The surface this nanobody covers on its target, an integrating conjugative element protein, is a patch of strands, loops and helical segments where hydrophobic side chains lie beside polar groups and exposed backbone. Every structure and binding outcome here comes from prediction, and none has been measured.

Target sequence: MNRRRWVTLCICLWWTVGALGAPSQLPDPRALTWALPVHSTRLSPGAVSPRTLKLPGFTPLFLVGHDAASLEWLAKHAQTLQDLGASGLAVEVADAPALRRIQAAAPGLDIWPVSGDDIAERLELEHYPVLITPTGLEQ

Starting nanobody: QWQLVESGGGLVQAGGSLRLSCTASGFTISNYVLMWYRQTAGNEREWVAFIIGAPIPIYADSVKGRFTISRDNAKNTVYLQMNSLKPEDTAVYYCAARRANRPDISWGQGTPVTVSS

The two are predicted to dock like this:
């Protein structure tokens, strides 16, 4: 016997609450400290040779770690990255202080603490810092 | 007029699946961080999933392995596939979009999801 609960009553209660206002909070890259630590087993700091890519529709994306070369690179390129509308991944970051240092190097950019292993596998990347665009890799 | 319109919500039994859709009009999603939030009665909205870049999904621990966010730039649409649903997933689900590196946000009006035990 197919006995469905009176879920209709739950639906009626739902309708009385449905007029919700604007949300109170935005996702903030700094609020992702619960995602830490981040490790990327396919990536390490190092030199990246320029390479042509054909990725139509790809949103410009940069990868950085908490190493000194990444921080220097990020500070040097921050304006260019912002002009491109690029988003960043902090692909090797141990803790919240390290994440804050990375974000402070380029405070106008969204930098997310996320493993870079999926993108590294797809694009055969081995090193950061790197900028990935629809047309190529740049360091 | 900028709009995000959610659809696909409804009533489902625990263990079931729903697919939420959110279609943007008045702007193109290609340079946006796309987001799903949910709100249970009496609580603040909590984030569920983001999708950034090419496409890099990020999930809340409570939905990891059960929910999948994706986007289709050609249809100007972001999706949330919700599998293995639990009663605690009952909420109003909101789509949101924010241009990368900008504070401005577009929010949808929400789509209710009820998961019965």
């Amino acid at each position: 016997m197919n006995r469905r609960r009176w879920v209709t009553l739950c639906i009626c209660l739902w309708w009385t609450v449905g007029a919700l206002g604007a949300p109170s909070q935005l996702p903030d890259p700094r609020a992702l400290t619960w995602a830490l630590p981040v490790h990327s087993t396919r990536l390490s700091p190092g030199a990246v040779s320029p390479r042509t890519l054909k990725l139509p529709g790809f949103t410009p994306l940069f990868l950085v770690g908490h190493d000194a070369a990444s921080l220097e690179w990020l500070a040097k390129h921050a304006q260019t990255l912002q002009d491109l509308g690029a988003s960043g991944l902090a692909v090797e970051v141990a803790d919240a202080p390290a994440l804050r240092r990375i974000q402070a190097a380029a405070p106008g950019l969204d930098i997310w603490p996320v493993s870079g292993d999926d993108i590294a596998e797809r694009l055969e990347l081995e090193h950061y810092p790197v900028l990935i665009t629809p047309t190529g890799l740049e360091q | 007029q900028w709009q995000l319109v959610e659809s696909g919500g409804g009533l489902v039994q625990a263990g079931g699946s729903l697919r939420l859709s959110c279609t943007a009009s008045g702007f193109t999603i290609s340079n946006y961080v796309l987001m799903w939030y949910r709100q249970t009665a009496g609580n603040e909205r909590e984030w569920v999933a983001f999708i950034i870049g090419a496409p890099i999904p990020i999930y809340a621990d409570s939905v990891k392995g059960r929910f999948t966010i994706s986007r289709d730039n050609a249809k100007n649409t972001v999706y949330l596939q919700m599998n293995s649903l639990k009663p605690e997933d009952t909420a109003v689900y909101y789509c949101a979009a924010r241009r990368a590196n900008r504070p401005d946000i577009s929010w949808g009006q929400g789509t209710p999801v009820t998961v019965s035990s």

Residues are numbered sequentially along each chain, not by an antibody scheme. All replacements are in the binder, and each variant is built on and compared with the baseline, the best design so far.

What happens with arginine in place of Ile52, a CDR2 residue that rests against the target's Trp112? Predicted binding is much weaker, and no reliable complex emerges. A long, charged side chain probably suits this hydrophobic contact poorly.

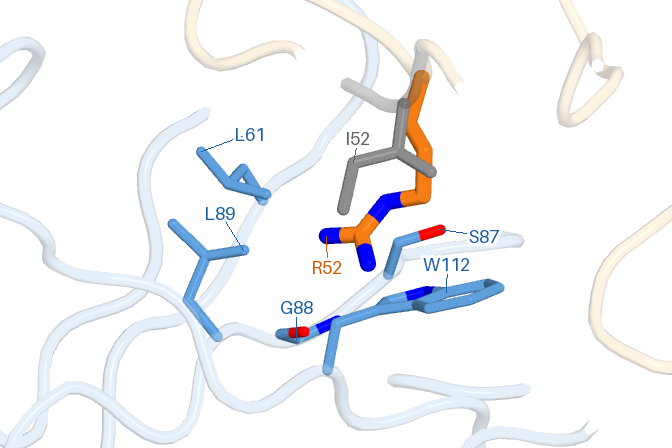
Arginine (orange) in place of Ile52 (gray) is overlaid on the baseline pose, with target residues including Leu61, Leu89 and Trp112 in blue. Dashes in these pictures mark polar contacts in a single prediction; only those that persist from model to model count as bonds in the text.

In CDR1, Val33 also touches the target's Trp112, while Met35 has no steady partner. What follows from phenylalanine in place of Val33 and tryptophan in place of Met35? Predicted binding is greatly reduced, and the binder cannot be placed with confidence. Crowding is plausible, though either replacement could be responsible.

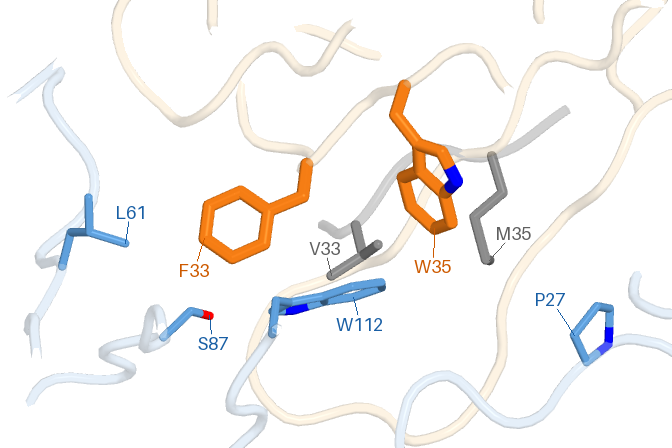
Phenylalanine and tryptophan in place of Val33 and Met35 appear with target Pro27, Leu61 and Trp112.

Asn101 in CDR3 hydrogen-bonds to the target's backbone at Ala86 and Asp110 and lies against its Leu109. How does serine in place of Asn101 fare? Predicted binding is far weaker, with no dependable pose. Serine is polar, but probably too short to make the same bonds.

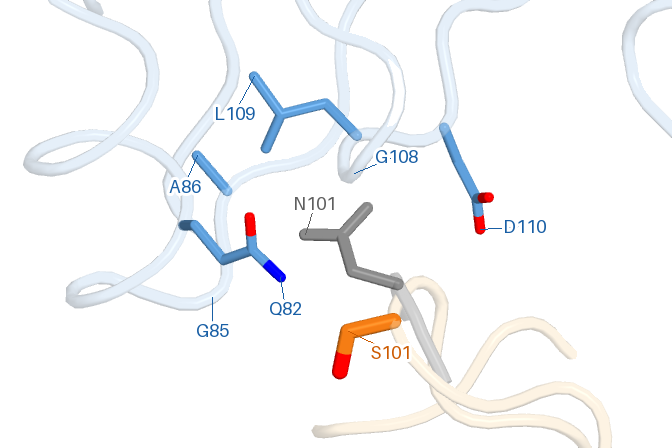
Serine in place of Asn101 is overlaid near target Ala86, Leu109 and Asp110.

What about leucine in place of that same Asn101, together with valine in place of Ile58, a CDR2 residue touching the target's Trp112 and Val114? The pair leaves predicted binding sharply reduced and the pose uncertain. Leucine cannot form side-chain hydrogen bonds, a likely cost, but the valine may contribute too.

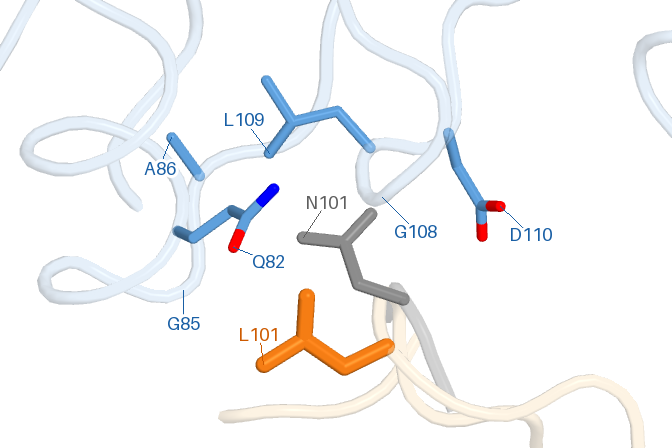
Leucine in place of Asn101 is shown with target Ala86, Leu109 and Asp110.

Tyr59 in CDR2 makes no lasting contact with the target. What does arginine in place of Tyr59 do? Predicted binding is reduced, and the complex is no longer modelled reliably. The contacts do not explain why.

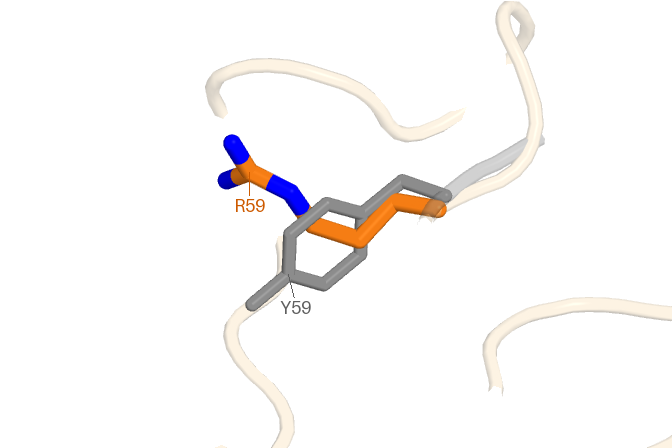
Arginine in place of Tyr59 is overlaid on the baseline pose, with no target residue close enough to draw.

How does valine in place of Asn101, the residue bonded to the target's Ala86 and Asp110, compare with the baseline? Predicted binding is much weaker, without a trustworthy pose. Together with serine and leucine, this suggests that the site needs both the reach and the hydrogen bonding of asparagine's amide.

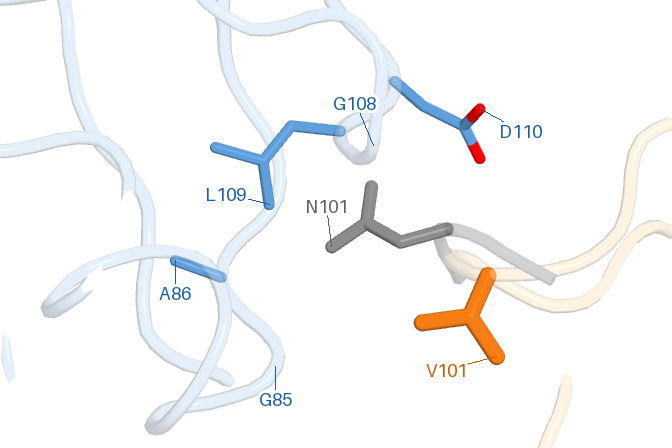
Valine in place of Asn101 is drawn with target Ala86, Leu109 and Asp110.

Arg98 in CDR3 forms a salt bridge with the target's Asp110. What is the effect of histidine in place of Arg98? Predicted binding is weaker, and the binder's placement becomes uncertain. Shorter and mostly uncharged, histidine is unlikely to sustain the bridge.

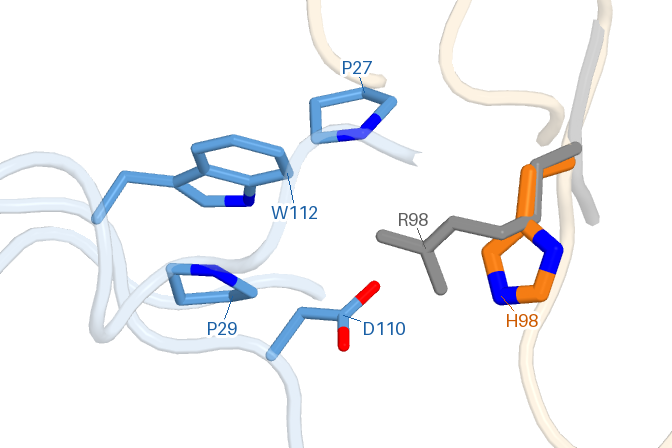
Histidine in place of Arg98 is overlaid near target Pro27, Asp110 and Trp112.

Gly53 in CDR2 only grazes the target's Thr59. What happens with glutamine in place of Gly53? Predicted binding is improved, and this variant becomes the baseline. The glutamine lies against the target's Thr59 and hydrogen-bonds to its Ser87, while a shift in pose brings the binder's Tyr37 against target Leu26. The added side chain probably spans a gap that glycine leaves open.

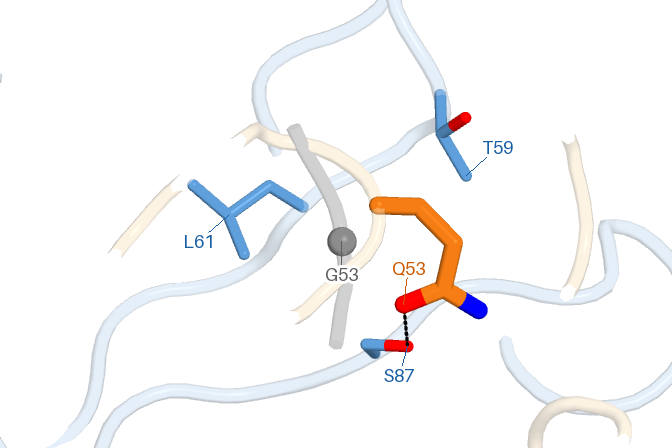
Glutamine in place of Gly53 appears with target Thr59, Leu61 and Ser87.

With Gln53 carried forward, what comes of aspartate in place of Ile52, which leans on the target's Trp112? Predicted binding is greatly reduced, and no convincing complex forms. Burying a negative charge against a hydrophobic surface is probably costly.

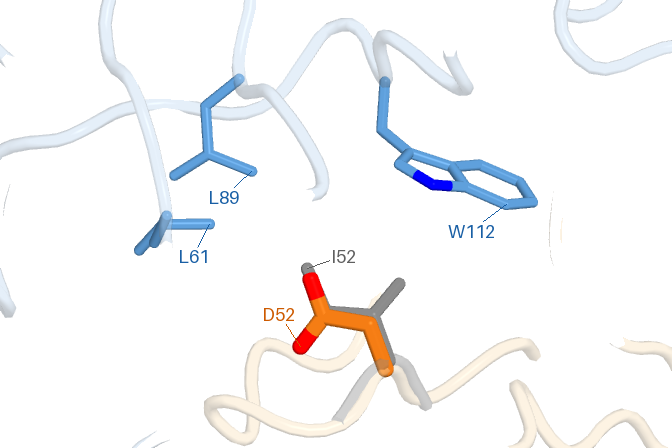
Aspartate in place of Ile52 is overlaid near target Leu61, Leu89 and Trp112.

The binder's Ile58 touches target Trp112 and Val114, and Ala100 in CDR3 just brushes target Ser87 and Asp110. What do proline in place of Ile58 and asparagine in place of Ala100 do? They leave predicted binding far weaker. The proline keeps only target Val114, and the asparagine makes only glancing contacts. As the pose shifts, the binder's Phe50 and Gln53 gain contacts, but its Tyr37 leaves target Leu26. Proline may distort the CDR2 backbone, although neither replacement is tested alone.

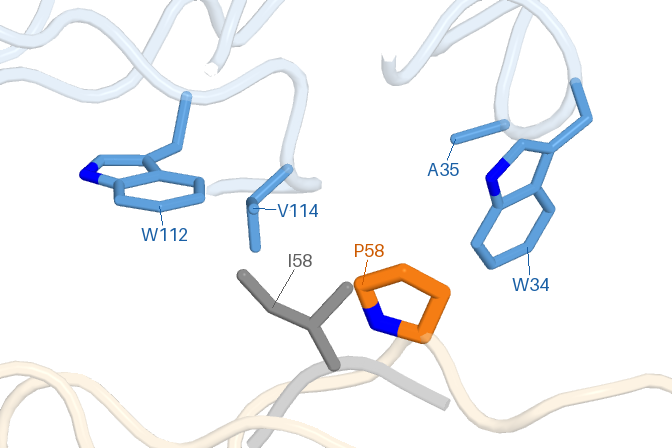
Proline in place of Ile58 is shown with target Trp34, Trp112 and Val114.

How does asparagine in place of Ile52 fare at the contact with the target's Trp112? Predicted binding is much weaker, and the pose is unreliable. Positive, negative and neutral polar side chains all do poorly here, so the common cause is probably lost hydrophobic packing.

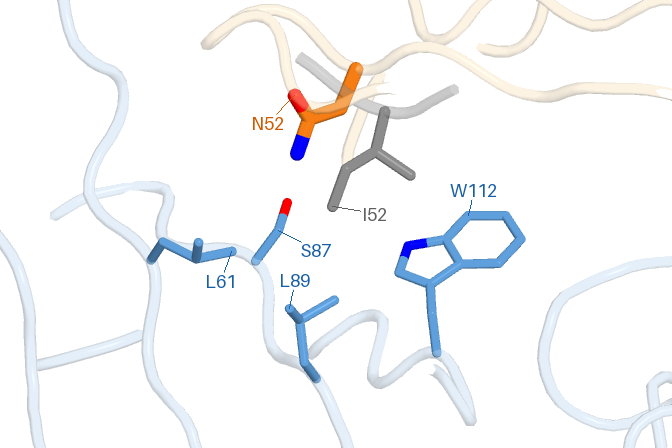
Asparagine in place of Ile52 is drawn with target Leu61, Leu89 and Trp112.

Ile105 in CDR3 rests on the target's Leu26, and the binder's Ile58 on target Trp112 and Val114. What follows from phenylalanine in place of Ile58 and leucine in place of Ile105? Predicted binding is stronger, and both replacements enter the baseline. In a shifted pose, the phenylalanine meets target Leu32 and Val114, while the leucine has no steady partner. The binder's Met35 now reaches target Pro27, and its Ile56 reaches target Val114. Its Tyr37 and Trp107 stop packing against target Leu26, though Tyr37 gains a hydrogen bond to that residue's backbone. The aromatic ring may fill the hydrophobic surface better, but the credit belongs to the pair.

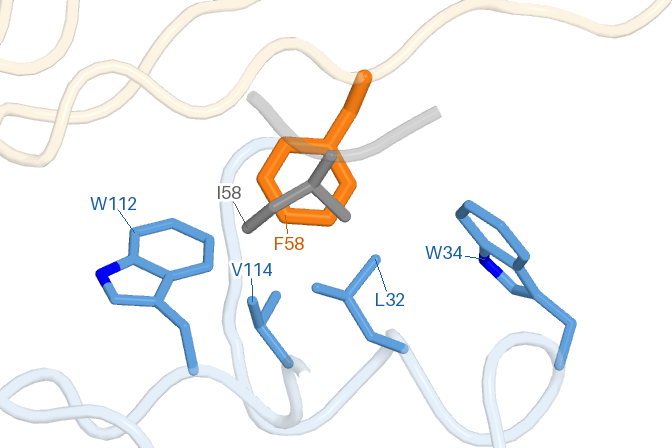
Phenylalanine in place of Ile58 appears with target Leu32, Trp34, Trp112 and Val114.

The binder's Arg98 now hydrogen-bonds to the backbone of target Pro27 as well as pairing with target Asp110. What does histidine in place of Arg98 do in this setting? Predicted binding is sharply reduced. Histidine makes only a hydrogen bond to Asp110. The binder shifts, gaining framework contacts with target Pro23 and Leu26, while its Met35 and Phe50 leave Pro27 and its Tyr37 loses the backbone bond. Arginine's length and charge appear to hold this region in position.

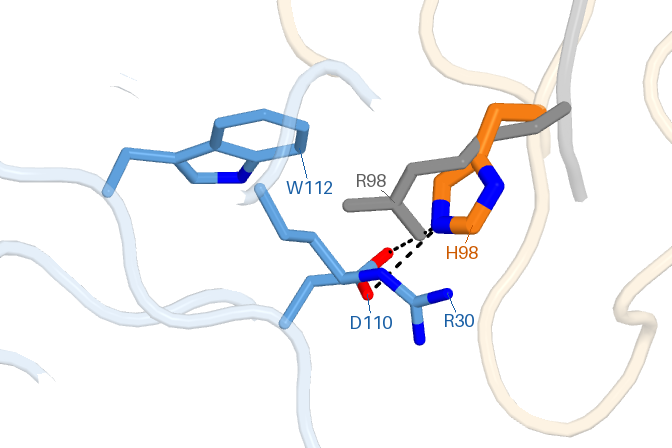
Histidine in place of Arg98 is shown with target Arg30, Asp110 and Trp112, the baseline overlaid on the new pose.

What about tyrosine in place of that same Arg98, along with tyrosine in place of the binder's Phe58, which touches target Leu32 and Val114? Predicted binding is far weaker, and the binder adopts a different pose. Its Tyr98 lies against target Pro29 and Trp112 without arginine's polar bonds, and its Tyr58 keeps only Val114. Losing the salt bridge is a likely cause, in line with the histidine variants, but either replacement may matter.

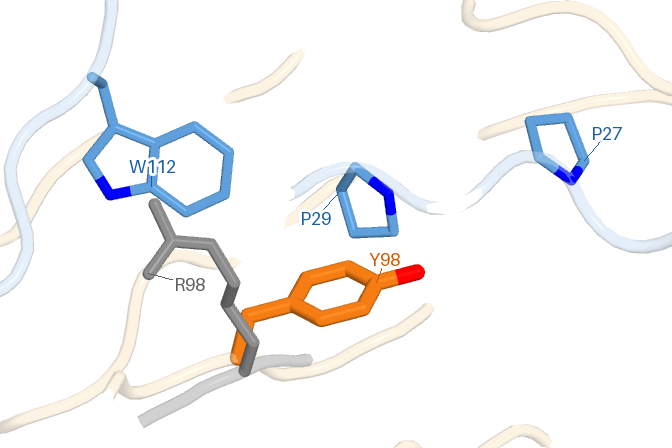
Tyrosine in place of Arg98 is shown with target Pro27, Pro29 and Trp112, the baseline overlaid on the new pose.

Asn31 in CDR1 hydrogen-bonds to the backbone of the target's Gly85. How does glutamine in place of Asn31 fare? Predicted binding is greatly reduced. Glutamine merely skims target Thr59, and in the shifted pose the binder's Asn101 loses its bond to target Ala86. One extra carbon probably puts the amide out of position.

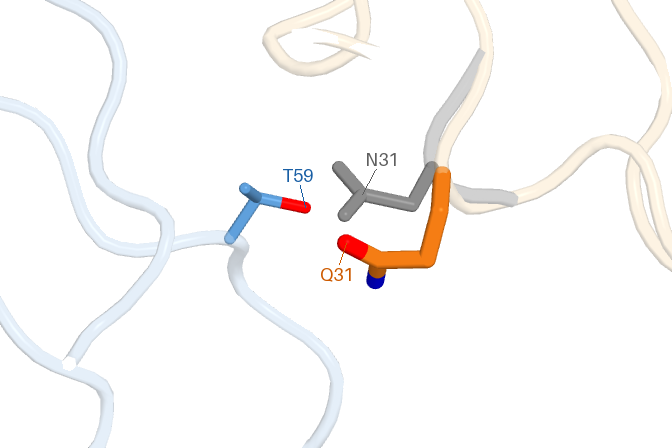
Glutamine in place of Asn31 appears beside target Thr59, the baseline overlaid on the new pose.

And what of tyrosine in place of Asn31, at the same contact with target Gly85? Predicted binding is again much weaker. The tyrosine rests against target Thr59 and Gly85 without the hydrogen bond, and a shift in pose costs the binder's Tyr37 its bond to target Leu26. Packing apparently cannot substitute for a well-placed amide.

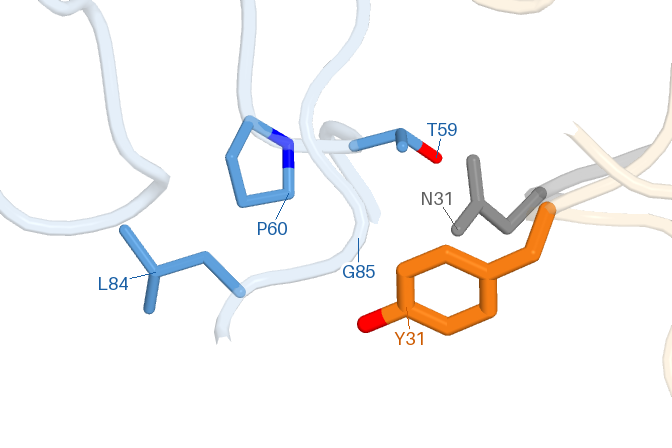
Tyrosine in place of Asn31 is drawn with target Thr59, Pro60, Leu84 and Gly85.

Ser30 in CDR1 makes only faint contact with the target's Thr59. What happens with aspartate in place of Ser30? Predicted binding is improved, and the replacement joins the baseline. Aspartate touches Thr59 just as lightly, so the contacts leave the gain unexplained.

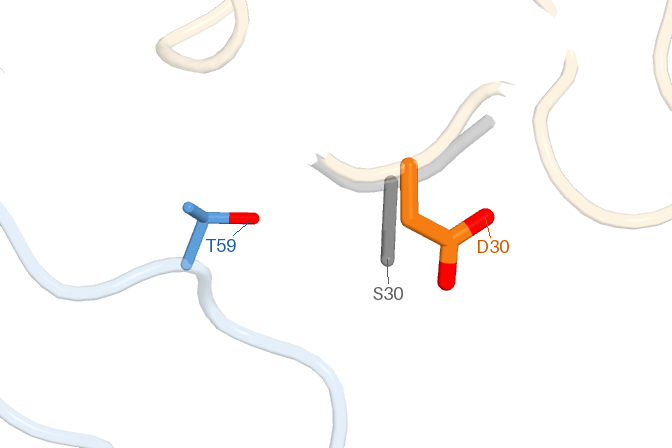
Aspartate in place of Ser30 is shown beside target Thr59.

What is the effect of glycine in place of Met35, the CDR1 residue now resting on the target's Pro27? Predicted binding is weaker, so the baseline stands. Glycine makes no steady contact, and the binder's Asn31 loses its hold on target Thr59 and Gly85. New contacts, from binder Val33 to target Pro27 and binder Gln53 to target Ser87, seem insufficient to compensate.

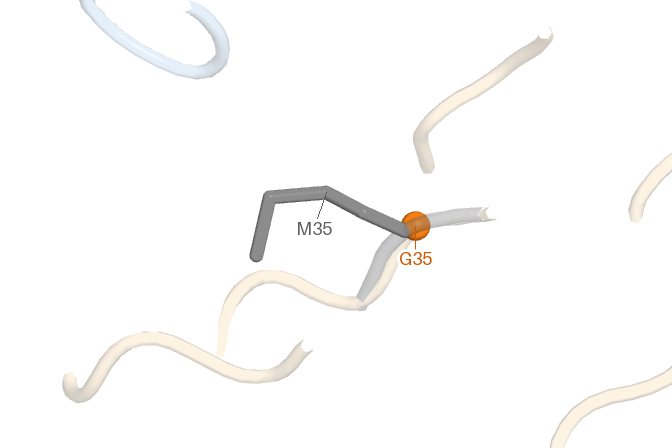
Glycine in place of Met35 is shown with the baseline overlaid on the new pose and no target residue close enough to draw.

The best design overall carries Asp30, Gln53, Phe58 and Leu105, and its predicted binding is far stronger than that of the starting nanobody, with a confidently modelled interface.

Final nanobody: QWQLVESGGGLVQAGGSLRLSCTASGFTIDNYVLMWYRQTAGNEREWVAFIIQAPIPFYADSVKGRFTISRDNAKNTVYLQMNSLKPEDTAVYYCAARRANRPDLSWGQGTPVTVSS

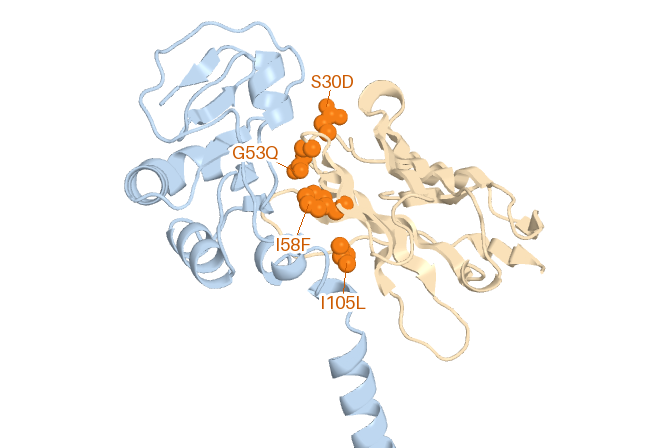
The whole final complex shows the target in pale blue, the binder in pale orange and the side chains that differ from the start as orange spheres.

For this target, the predictions favor a hydrophobic center bordered by precisely placed polar groups. The binder's Val33, Phe50 and Ile52 gather on target Trp112, while its Ala54, Ile56 and Phe58 cover target Leu61, Leu89, Val114 and Leu32. Its Met35, Trp47 and Trp107 extend the packing to target Pro27, Trp34 and Pro23, respectively. Around this center, the favored binder residues are asparagines at 31 and 101 to bond with the target's backbone, arginine at 98 to pair with target Asp110, and glutamine at 53 to reach target Thr59. Aspartate at 30 is favored for no evident structural reason, and phenylalanine at 58 is supported only together with leucine at 105.

The predictions argue against polar or charged residues at binder position 52, exchanging either asparagine even for a similar residue, giving up Arg98, removing the side chain of Met35, and enlarging positions 33 and 35 together. They also advise care with the binder's Tyr59, where arginine is disfavored even though the tyrosine has no steady contact with the target.